# Side-chain swaps in an antibody Fv modelled against Cas2

The target was the CRISPR-associated endoribonuclease Cas2 from Methanobrevibacter woesei: MNILIIFEMRFKQDTNILTGILDYYGFKKITETSYSTDLSNIEFKELKRKIKEKNIKKGFIMIIPLCKGCYNKIETIGKEILSENKWYVVL

The starting binder was an antibody Fv: VH: QVQLVQSGAEVKKPGASVKVSCKASGYGFEYYLYHWVRQAPGQGLEWMGRIYPSEGVTKYAPRLQDRVTMTRDTSTSTVYMELSSLRSEDTAVYYCARTKGQEEFYWGQGTTVTVSS VL: DVVMTQSPLSLPVTLGQPASISCKSSQSLARKLLPPSLNWFQQRPGQSPRRLIYEASFRDSGVPDRFSGSGSGTDFTLKISRVEAEDVGVYYCMQSDQAPWTFGQGTRLEIK

Predicted structure:
Amino acid sequence: MNILIIFEMRFKQDTNILTGILDYYGFKKITETSYSTDLSNIEFKELKRKIKEKNIKKGFIMIIPLCKGCYNKIETIGKEILSENKWYVVL
Amino acid sequence: QVQLVQSGAEVKKPGASVKVSCKASGYGFEYYLYHWVRQAPGQGLEWMGRIYPSEGVTKYAPRLQDRVTMTRDTSTSTVYMELSSLRSEDTAVYYCARTKGQEEFYWGQGTTVTVSS
Amino acid sequence: DVVMTQSPLSLPVTLGQPASISCKSSQSLARKLLPPSLNWFQQRPGQSPRRLIYEASFRDSGVPDRFSGSGSGTDFTLKISRVEAEDVGVYYCMQSDQAPWTFGQGTRLEIK
């Protein structure tokens, strides 16, 4: 399943902790505060547990599981995102 | 700016084990991924696995998972790769590499391991 | 495992001329929200590899702009607009989309 993570953290250390976990699970950065990857059900359960164990208090973490059909319908608008990714959106 | 300094060359006999170290400079050691990649003489590159020091969790290449172990020591900012039951085909240069997201990729200098009878 | 196949495996080039290296993956590296996790490395004789390109087309820090990457899906290309003597070495593509990470066989670039 595809997992989208959106977060806002007050403290840089909490960002470093979260993004390290996300990097380990193969997440790729979309923006400074959003990451995405494809995970198995087992990996997703582990991910949620590891994030909760870090007990981050100042900020929020949105964990968004997407079905394949919903994921495939996502549209990206904006030159800024295209520039960061350096590949074209297929229309 | 970031340096990954690996331990020196090793000569081993078949059936032995080797443990290679990789010491990272800079801050934040435990929040980066560390990978091991090997290169047999005249051959290409083979990814062996990775470790995330903050959690001590690892992922290994299926071909090597029964023989490879990766560990870390946070107090010395060092990651380790141990390969057991050595064979002559394990003769290679062993590299460590450090990554953070897609944007950072740094290599160590490599460690030559020679397995000969 | 994703198999990465490079061509050519040997690439003799005249100084100042362009060079092009192809890399094909056995599975698509296309992702909806992300560029392809396709990397290019240069390994000069006797040295560690050095990343040139990440995410198919982004140059890594300090890489000359004569190096460029392109491609999508299963087909990727590294181009050198004008080959210099210092470009001699072996070039590898690598997918970092899924574990195990896998490399192409390498392309040896030599000056004629």

Binder residues carry H: for the heavy chain or L: for the light chain, and target residues have no prefix. Numbering runs sequentially along each chain. All structures and binding effects were computed with a model, and none was measured.

In the starting complex, CDR-H1 and CDR-H2 lay against a helical surface bearing Gly20, Ile21, Asp23 and Tyr24, with Lys50 and Lys54 nearby. CDR-H3 reached from Thr19 to the strand carrying Lys28 and Lys29, while CDR-L1 covered Ile30, Tyr71 and Ile74. Each mutant was built on and compared with the incumbent, the best design up to that point.

## 1. L:L33V

L:Leu33 in CDR-L1 rested on the hydrophobic patch of Ile30, Tyr71 and Ile74, and this swap shortened it to valine. The variant showed essentially unchanged predicted binding, so the starting design remained the incumbent. The mutant could not be placed reliably, leaving it unclear whether valine still reached the patch.

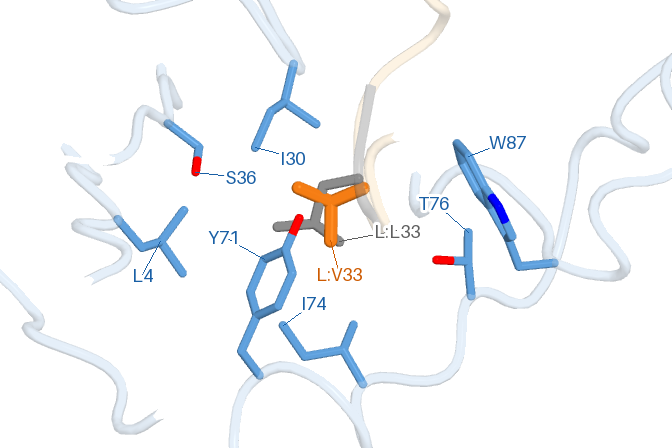
L:L33V near Ile30, Tyr71 and Ile74, with the old side chain in gray, the new one in orange and target residues in blue. Only one of the repeated predictions is pictured each time, with dashes for its possible hydrogen bonds; the text counts only contacts that most of the models share.

## 2. L:L33R

The same leucine on Ile30, Tyr71 and Ile74 became a long, positively charged arginine. With L:L33R, the binder was expected to bind much as before, and the swap was not kept. The pose was again uncertain, although tolerance of both valine and arginine suggested that the starting design depended little on this leucine.

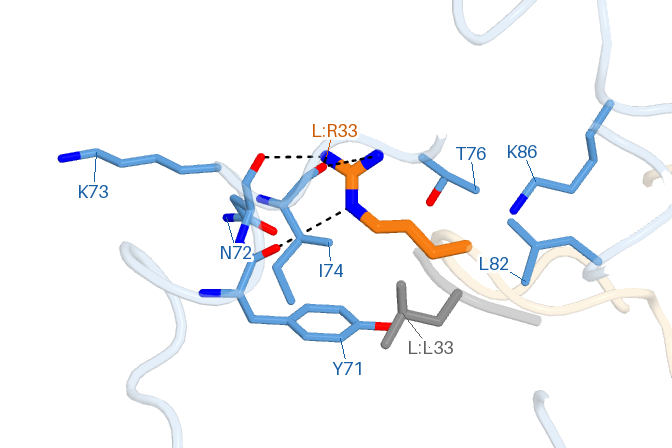
L:L33R with target residues Tyr71, Asn72, Lys73 and Ile74.

## 3. H:Y52V/H:E55L/L:S96T

In CDR-H2, H:Tyr52 lay against Gly20, Ile21 and Tyr24, and H:Glu55 formed salt bridges with Lys50 and Lys54. In CDR-L3, the backbone of L:Ser96 hydrogen-bonded to Lys28. They became valine, leucine and threonine, respectively.

This mutant was predicted to engage the target less strongly than the incumbent did, and was dropped. No dependable pose emerged. Leucine cannot form salt bridges, which offered a plausible cause, but the swaps were not tested separately.

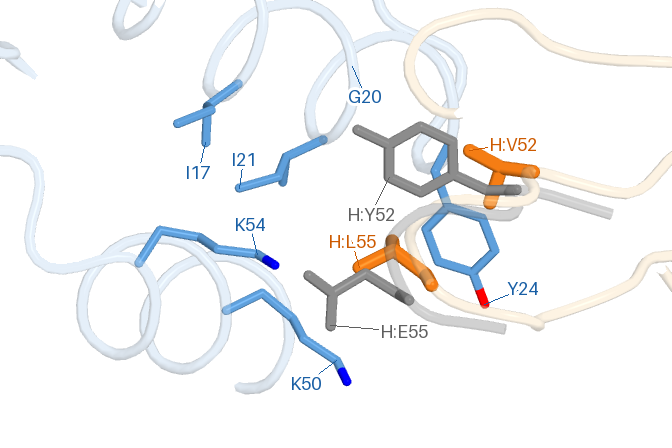
H:Y52V/H:E55L with target residues Gly20, Ile21, Tyr24, Lys50 and Lys54.

## 4. L:R31F/L:R59E

L:Arg31 in CDR-L1, which grazed Tyr71, became phenylalanine. L:Arg59 in CDR-L2, just within reach of Lys86, became glutamate. Taken together, the swaps appeared neutral for modelled binding and were not retained.

L:Phe31 settled against Ser36, while L:Glu59 made no lasting contact. Lys28 lost its bond to the L:Ser96 backbone and gained a salt bridge with L:Asp97, so gains and losses may have balanced.

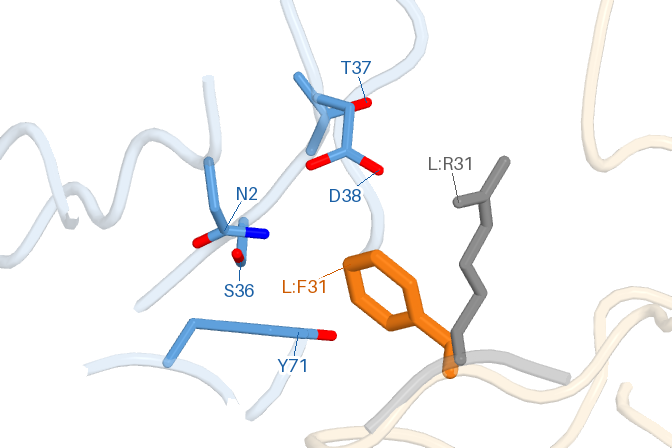
L:R31F with target residues Ser36, Asp38 and Tyr71.

## 5. H:Y52L

H:Tyr52, the aromatic residue over Gly20, Ile21 and Tyr24, was swapped alone for leucine. The variant showed far better predicted binding and became the incumbent.

Leucine touched the same target residues, and nearby H:Glu55 now also leaned on Ile21. Glycine leaves a shallow hollow on a helix, and the smaller leucine may have fitted the surface around Gly20 better than a rigid ring, letting the loop settle closer.

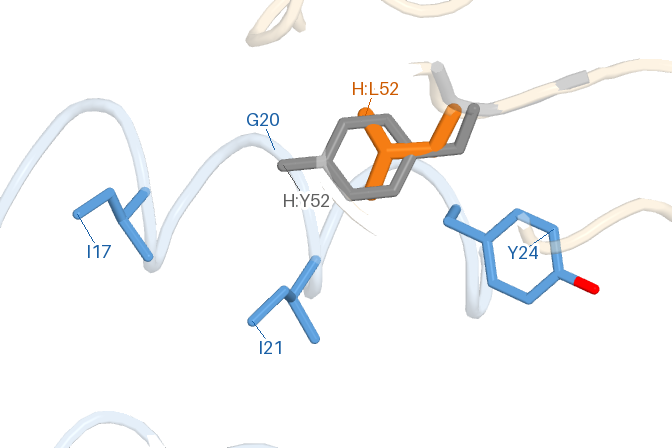
H:Y52L with target residues Ile17, Gly20, Ile21 and Tyr24.

## 6. L:L33F

L:Leu33, still on Ile30, Tyr71 and Ile74, was enlarged to phenylalanine. With L:L33F, the binder was expected to hold the target about as before, and leucine stayed. The ring kept those contacts and added Ser36. This patch seemed to accept varied side chains without rewarding extra bulk.

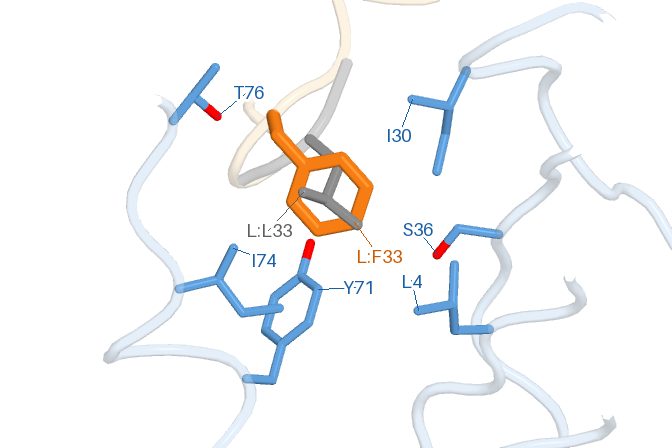
L:L33F with target residues Ile30, Ser36, Tyr71 and Ile74.

## 7. H:L33M/L:E55Q

H:Leu33 in CDR-H1, which pressed against Asp23 and Tyr24, became methionine. L:Glu55 in CDR-L2, which had no stable target contact, became glutamine. The mutant was predicted to engage the target far less strongly than the incumbent did, and was discarded.

Methionine still met Asp23 and Tyr24, and glutamine found no partner, but the binder shifted. H:Leu52 left Ile21, and hydrogen bonds were lost between H:Gln102 and Lys29 and between L:Lys32 and Tyr71. Either the altered shape or the removed charge could have unsettled the pose.

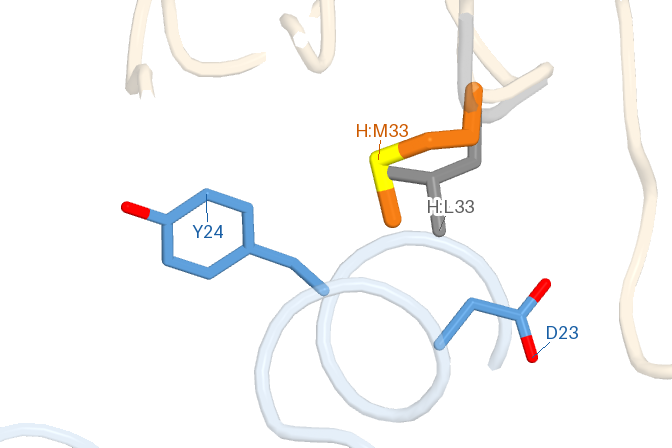
H:L33M with target residues Asp23 and Tyr24.

## 8. H:E55A/L:F58K

H:Glu55, which touched Ile21 and paired with Lys50 and Lys54, was cut back to alanine. L:Phe58 in CDR-L2, then resting on Ser83, became lysine. As a pair, the swaps appeared to disfavor computed binding strongly, and the incumbent stood.

Alanine only brushed the lysines, and L:Lys58 had no steady partner. New contacts from the H:Ser54 backbone to Lys54 and from H:Val57 to Lys50 appeared, while H:Gln102 lost its bond to Lys29. The missing salt bridges were a likely cause, though the light-chain swap may have contributed.

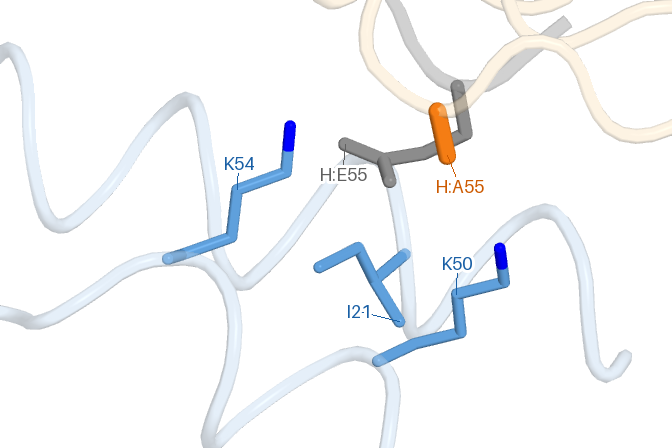
H:E55A with target residues Ile21, Lys50 and Lys54.

## 9. L:S37N

L:Ser37 in CDR-L1 scarcely reached Lys28 and was replaced by the larger asparagine. The variant showed far poorer predicted binding and was rejected.

Asparagine lay against Lys28 and hydrogen-bonded to it, and L:Glu55 gained a salt bridge to the same lysine. However, the binder moved, breaking the hydrogen bonds of H:Gln102 with Lys29 and of L:Lys32 with Tyr71 and Ile74. A local gain apparently came at the expense of the wider fit.

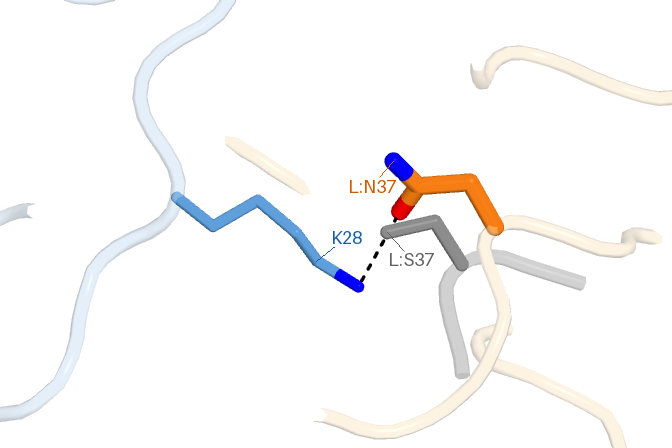
L:S37N with target residue Lys28.

## 10. H:K100T

H:Lys100 in CDR-H3 hydrogen-bonded to Thr19 and the backbone of Asn16. With threonine in its place, the binder was expected to bind less avidly, so lysine was kept. H:Thr100 made only a glancing contact with Asp23 and was probably too short to reach the partners of the lysine.

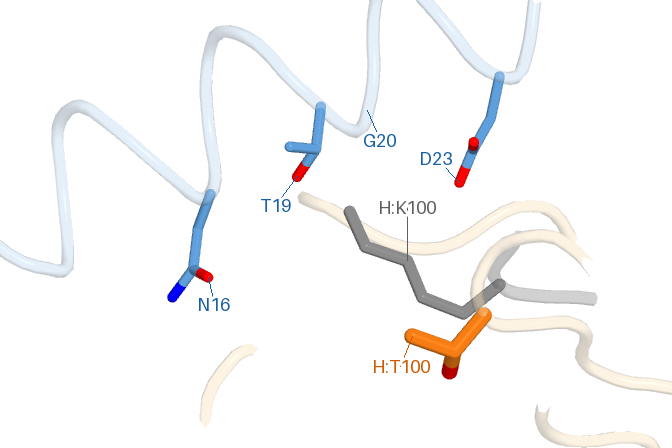
H:K100T with target residues Asn16, Thr19 and Asp23.

## 11. H:L52E/H:E55L/H:G101Y

H:Leu52, on Gly20, Ile21 and Tyr24, became glutamate. H:Glu55, the partner of Lys50 and Lys54, became leucine. H:Gly101 in CDR-H3, whose backbone bonded to Asp23, became tyrosine. In the prediction, this mutant engaged the target far less strongly than the incumbent did, and it was set aside.

There was no trustworthy pose to explain the loss. A charge on a hydrophobic surface, the removal of salt bridges and a bulky ring in place of glycine were all possible causes.

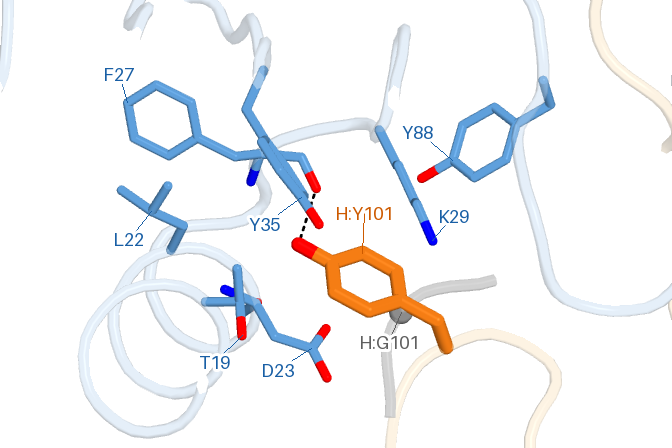
H:G101Y with target residues Thr19, Leu22, Asp23 and Tyr35.

## 12. H:L33R

H:Leu33, seated against Asp23 and Tyr24, was swapped for arginine. Taken on its own, H:L33R appeared to disfavor modelled binding greatly and was not adopted. Arginine could in principle pair with Asp23, but no reliable pose was found. The position may have been too confined for a long, charged side chain.

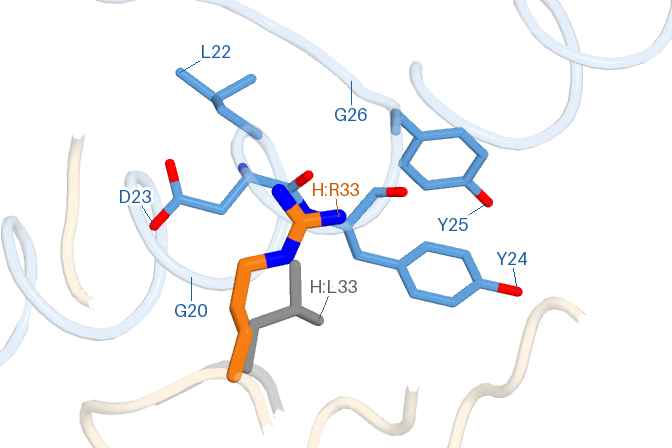
H:L33R laid onto the earlier design's pose, with target residues Gly20, Asp23 and Tyr24.

## 13. H:T58Y

H:Thr58 in CDR-H2, which hydrogen-bonded to Tyr24 through its backbone, became tyrosine. The variant showed about the same predicted binding, and the incumbent stayed. The bond persisted, presumably because a main-chain contact depends little on the side chain attached.

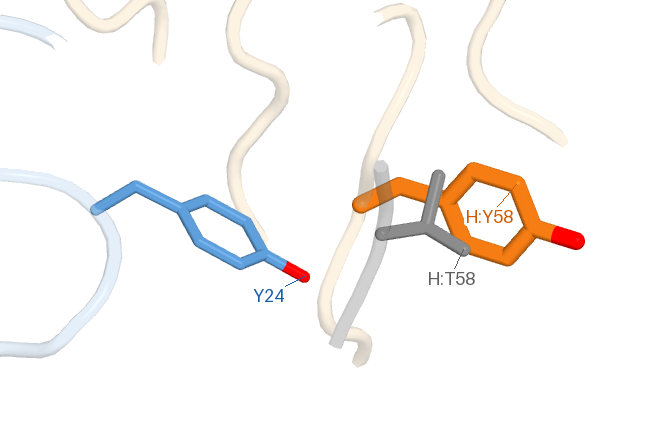
H:T58Y with target residue Tyr24.

## 14. H:V57L/L:P35L

H:Val57 in CDR-H2 touched Tyr24, whereas L:Pro35 in CDR-L1 had no consistent target contact. With leucine at both positions, the binder was expected to bind more avidly, and this mutant became the incumbent.

The pose shifted, with H:Leu57 spanning Tyr24 and Lys50 and L:Leu35 reaching Trp87. Added nonpolar contact at either site could have helped, as could freeing the loop from proline, so neither swap could be credited alone.

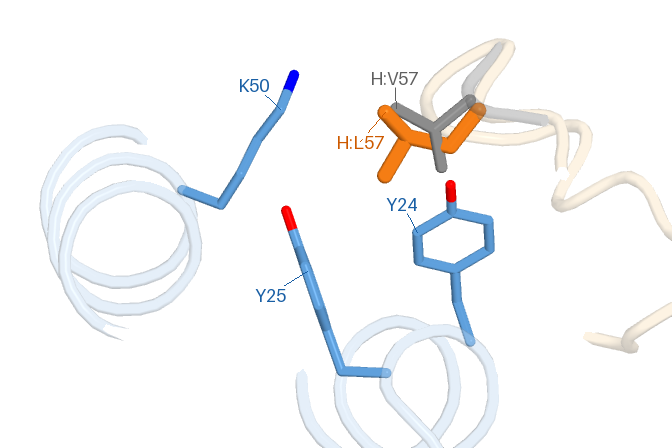
H:V57L with target residues Tyr24, Tyr25 and Lys50.

## 15. H:G101L/L:L34T/L:F58K

H:Gly101, bonded to Asp23 through its backbone, became leucine. L:Leu34 in CDR-L1, on Lys28 and Ile30, became threonine. L:Phe58, now against Asn85 and Trp87, became lysine. The mutant was predicted to engage the target more strongly than the incumbent did, and replaced it.

H:Leu101 kept the backbone bond and nestled among Thr19, Leu22, Asp23 and Tyr35. Around it, H:Thr99 bonded to Asp23, H:Lys100 leaned on Thr19, and H:Gln102 bonded to the Phe27 backbone while giving up its packing against Lys29. L:Thr34 retained only Lys28, and L:Lys58 made no lasting contact. A closer fit of CDR-H3 was a plausible reason for the gain, but no swap was isolated.

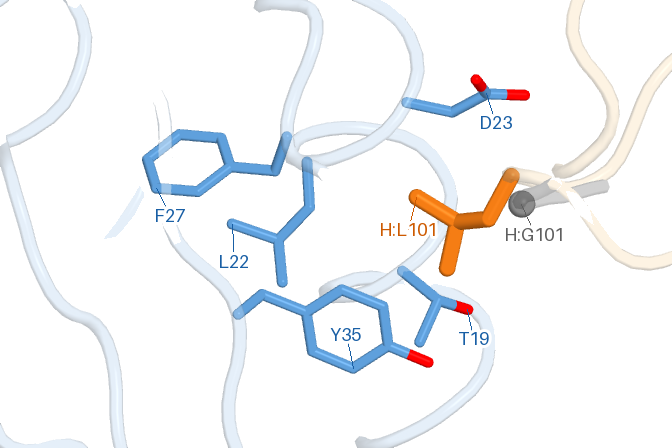
H:G101L with target residues Thr19, Leu22, Asp23, Phe27 and Tyr35.

## 16. H:E30Q/H:E55D/H:L101G

H:Glu30 in CDR-H1, which lacked a steady partner, became glutamine. H:Glu55, on Ile21, Lys50 and Lys54, was shortened to aspartate. H:Leu101, among Thr19, Leu22, Asp23 and Tyr35, returned to glycine. Taken together, the swaps appeared neutral for predicted binding and were not carried forward.

H:Gln30 remained unengaged, and H:Asp55 kept the salt bridges but left Ile21. The pose shifted: H:Gly101 held only its backbone bond, neighboring CDR-H3 contacts with Asp23, Phe27 and Lys28 disappeared, and L:Thr34 gained Ile30. The contacts did not readily explain the tie. Either the other swaps compensated, or H:Leu101 mattered less than its packing suggested.

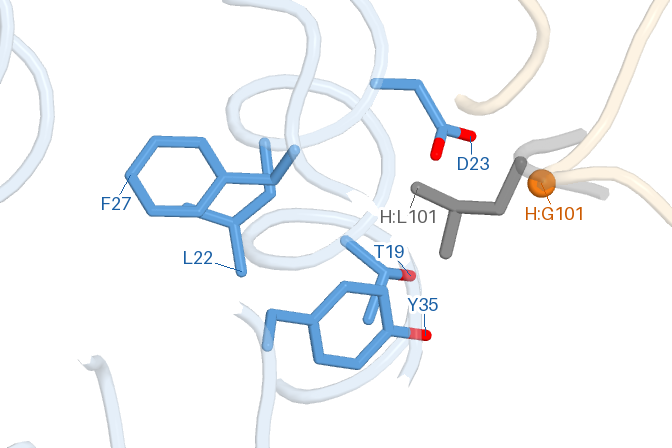
H:L101G with target residues Thr19, Leu22, Asp23, Phe27 and Tyr35.

## The final design

Mutant 15 was the best overall, with far better predicted binding than the start and a confidently modelled interface. It carried H:Y52L/H:V57L/H:G101L/L:L34T/L:P35L/L:F58K.

Its sequence was: VH: QVQLVQSGAEVKKPGASVKVSCKASGYGFEYYLYHWVRQAPGQGLEWMGRILPSEGLTKYAPRLQDRVTMTRDTSTSTVYMELSSLRSEDTAVYYCARTKLQEEFYWGQGTTVTVSS VL: DVVMTQSPLSLPVTLGQPASISCKSSQSLARKLTLPSLNWFQQRPGQSPRRLIYEASKRDSGVPDRFSGSGSGTDFTLKISRVEAEDVGVYYCMQSDQAPWTFGQGTRLEIK

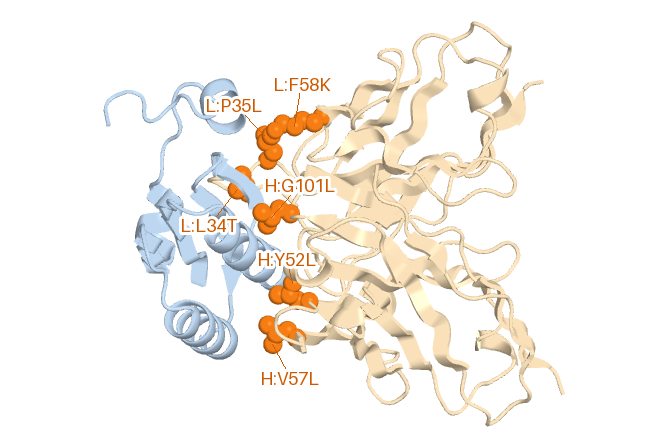
The final complex, with the target in pale blue, the binder in pale orange and side chains that differ from the start as orange spheres.

## What this target wants from a binder

The predictions favored medium-sized aliphatic side chains on the helix around Gly20, Ile21 and Tyr24. H:Leu52 had the clearest support, and H:Leu33 was best left alone. H:Leu57 and H:Leu101 added packing, but their support came only from combined swaps.

Around this core, the favored designs kept an acidic residue at H:55 facing Lys50 and Lys54, a long hydrogen-bond donor at H:100 for Asn16 and Thr19, and a small serine at L:37 beside Lys28. They also preserved the hydrogen bonds of H:Gln102 with Lys29 and of L:Lys32 with Tyr71 and Ile74. Positions L:33 and H:58 tolerated the replacements tried.

The predictions argued against arginine at H:33, threonine at H:100 and asparagine at L:37. Every mutant that removed the charge at H:55 also fared worse, though always alongside other swaps. New local contacts were a poor trade when they displaced the hydrogen bonds elsewhere in the interface.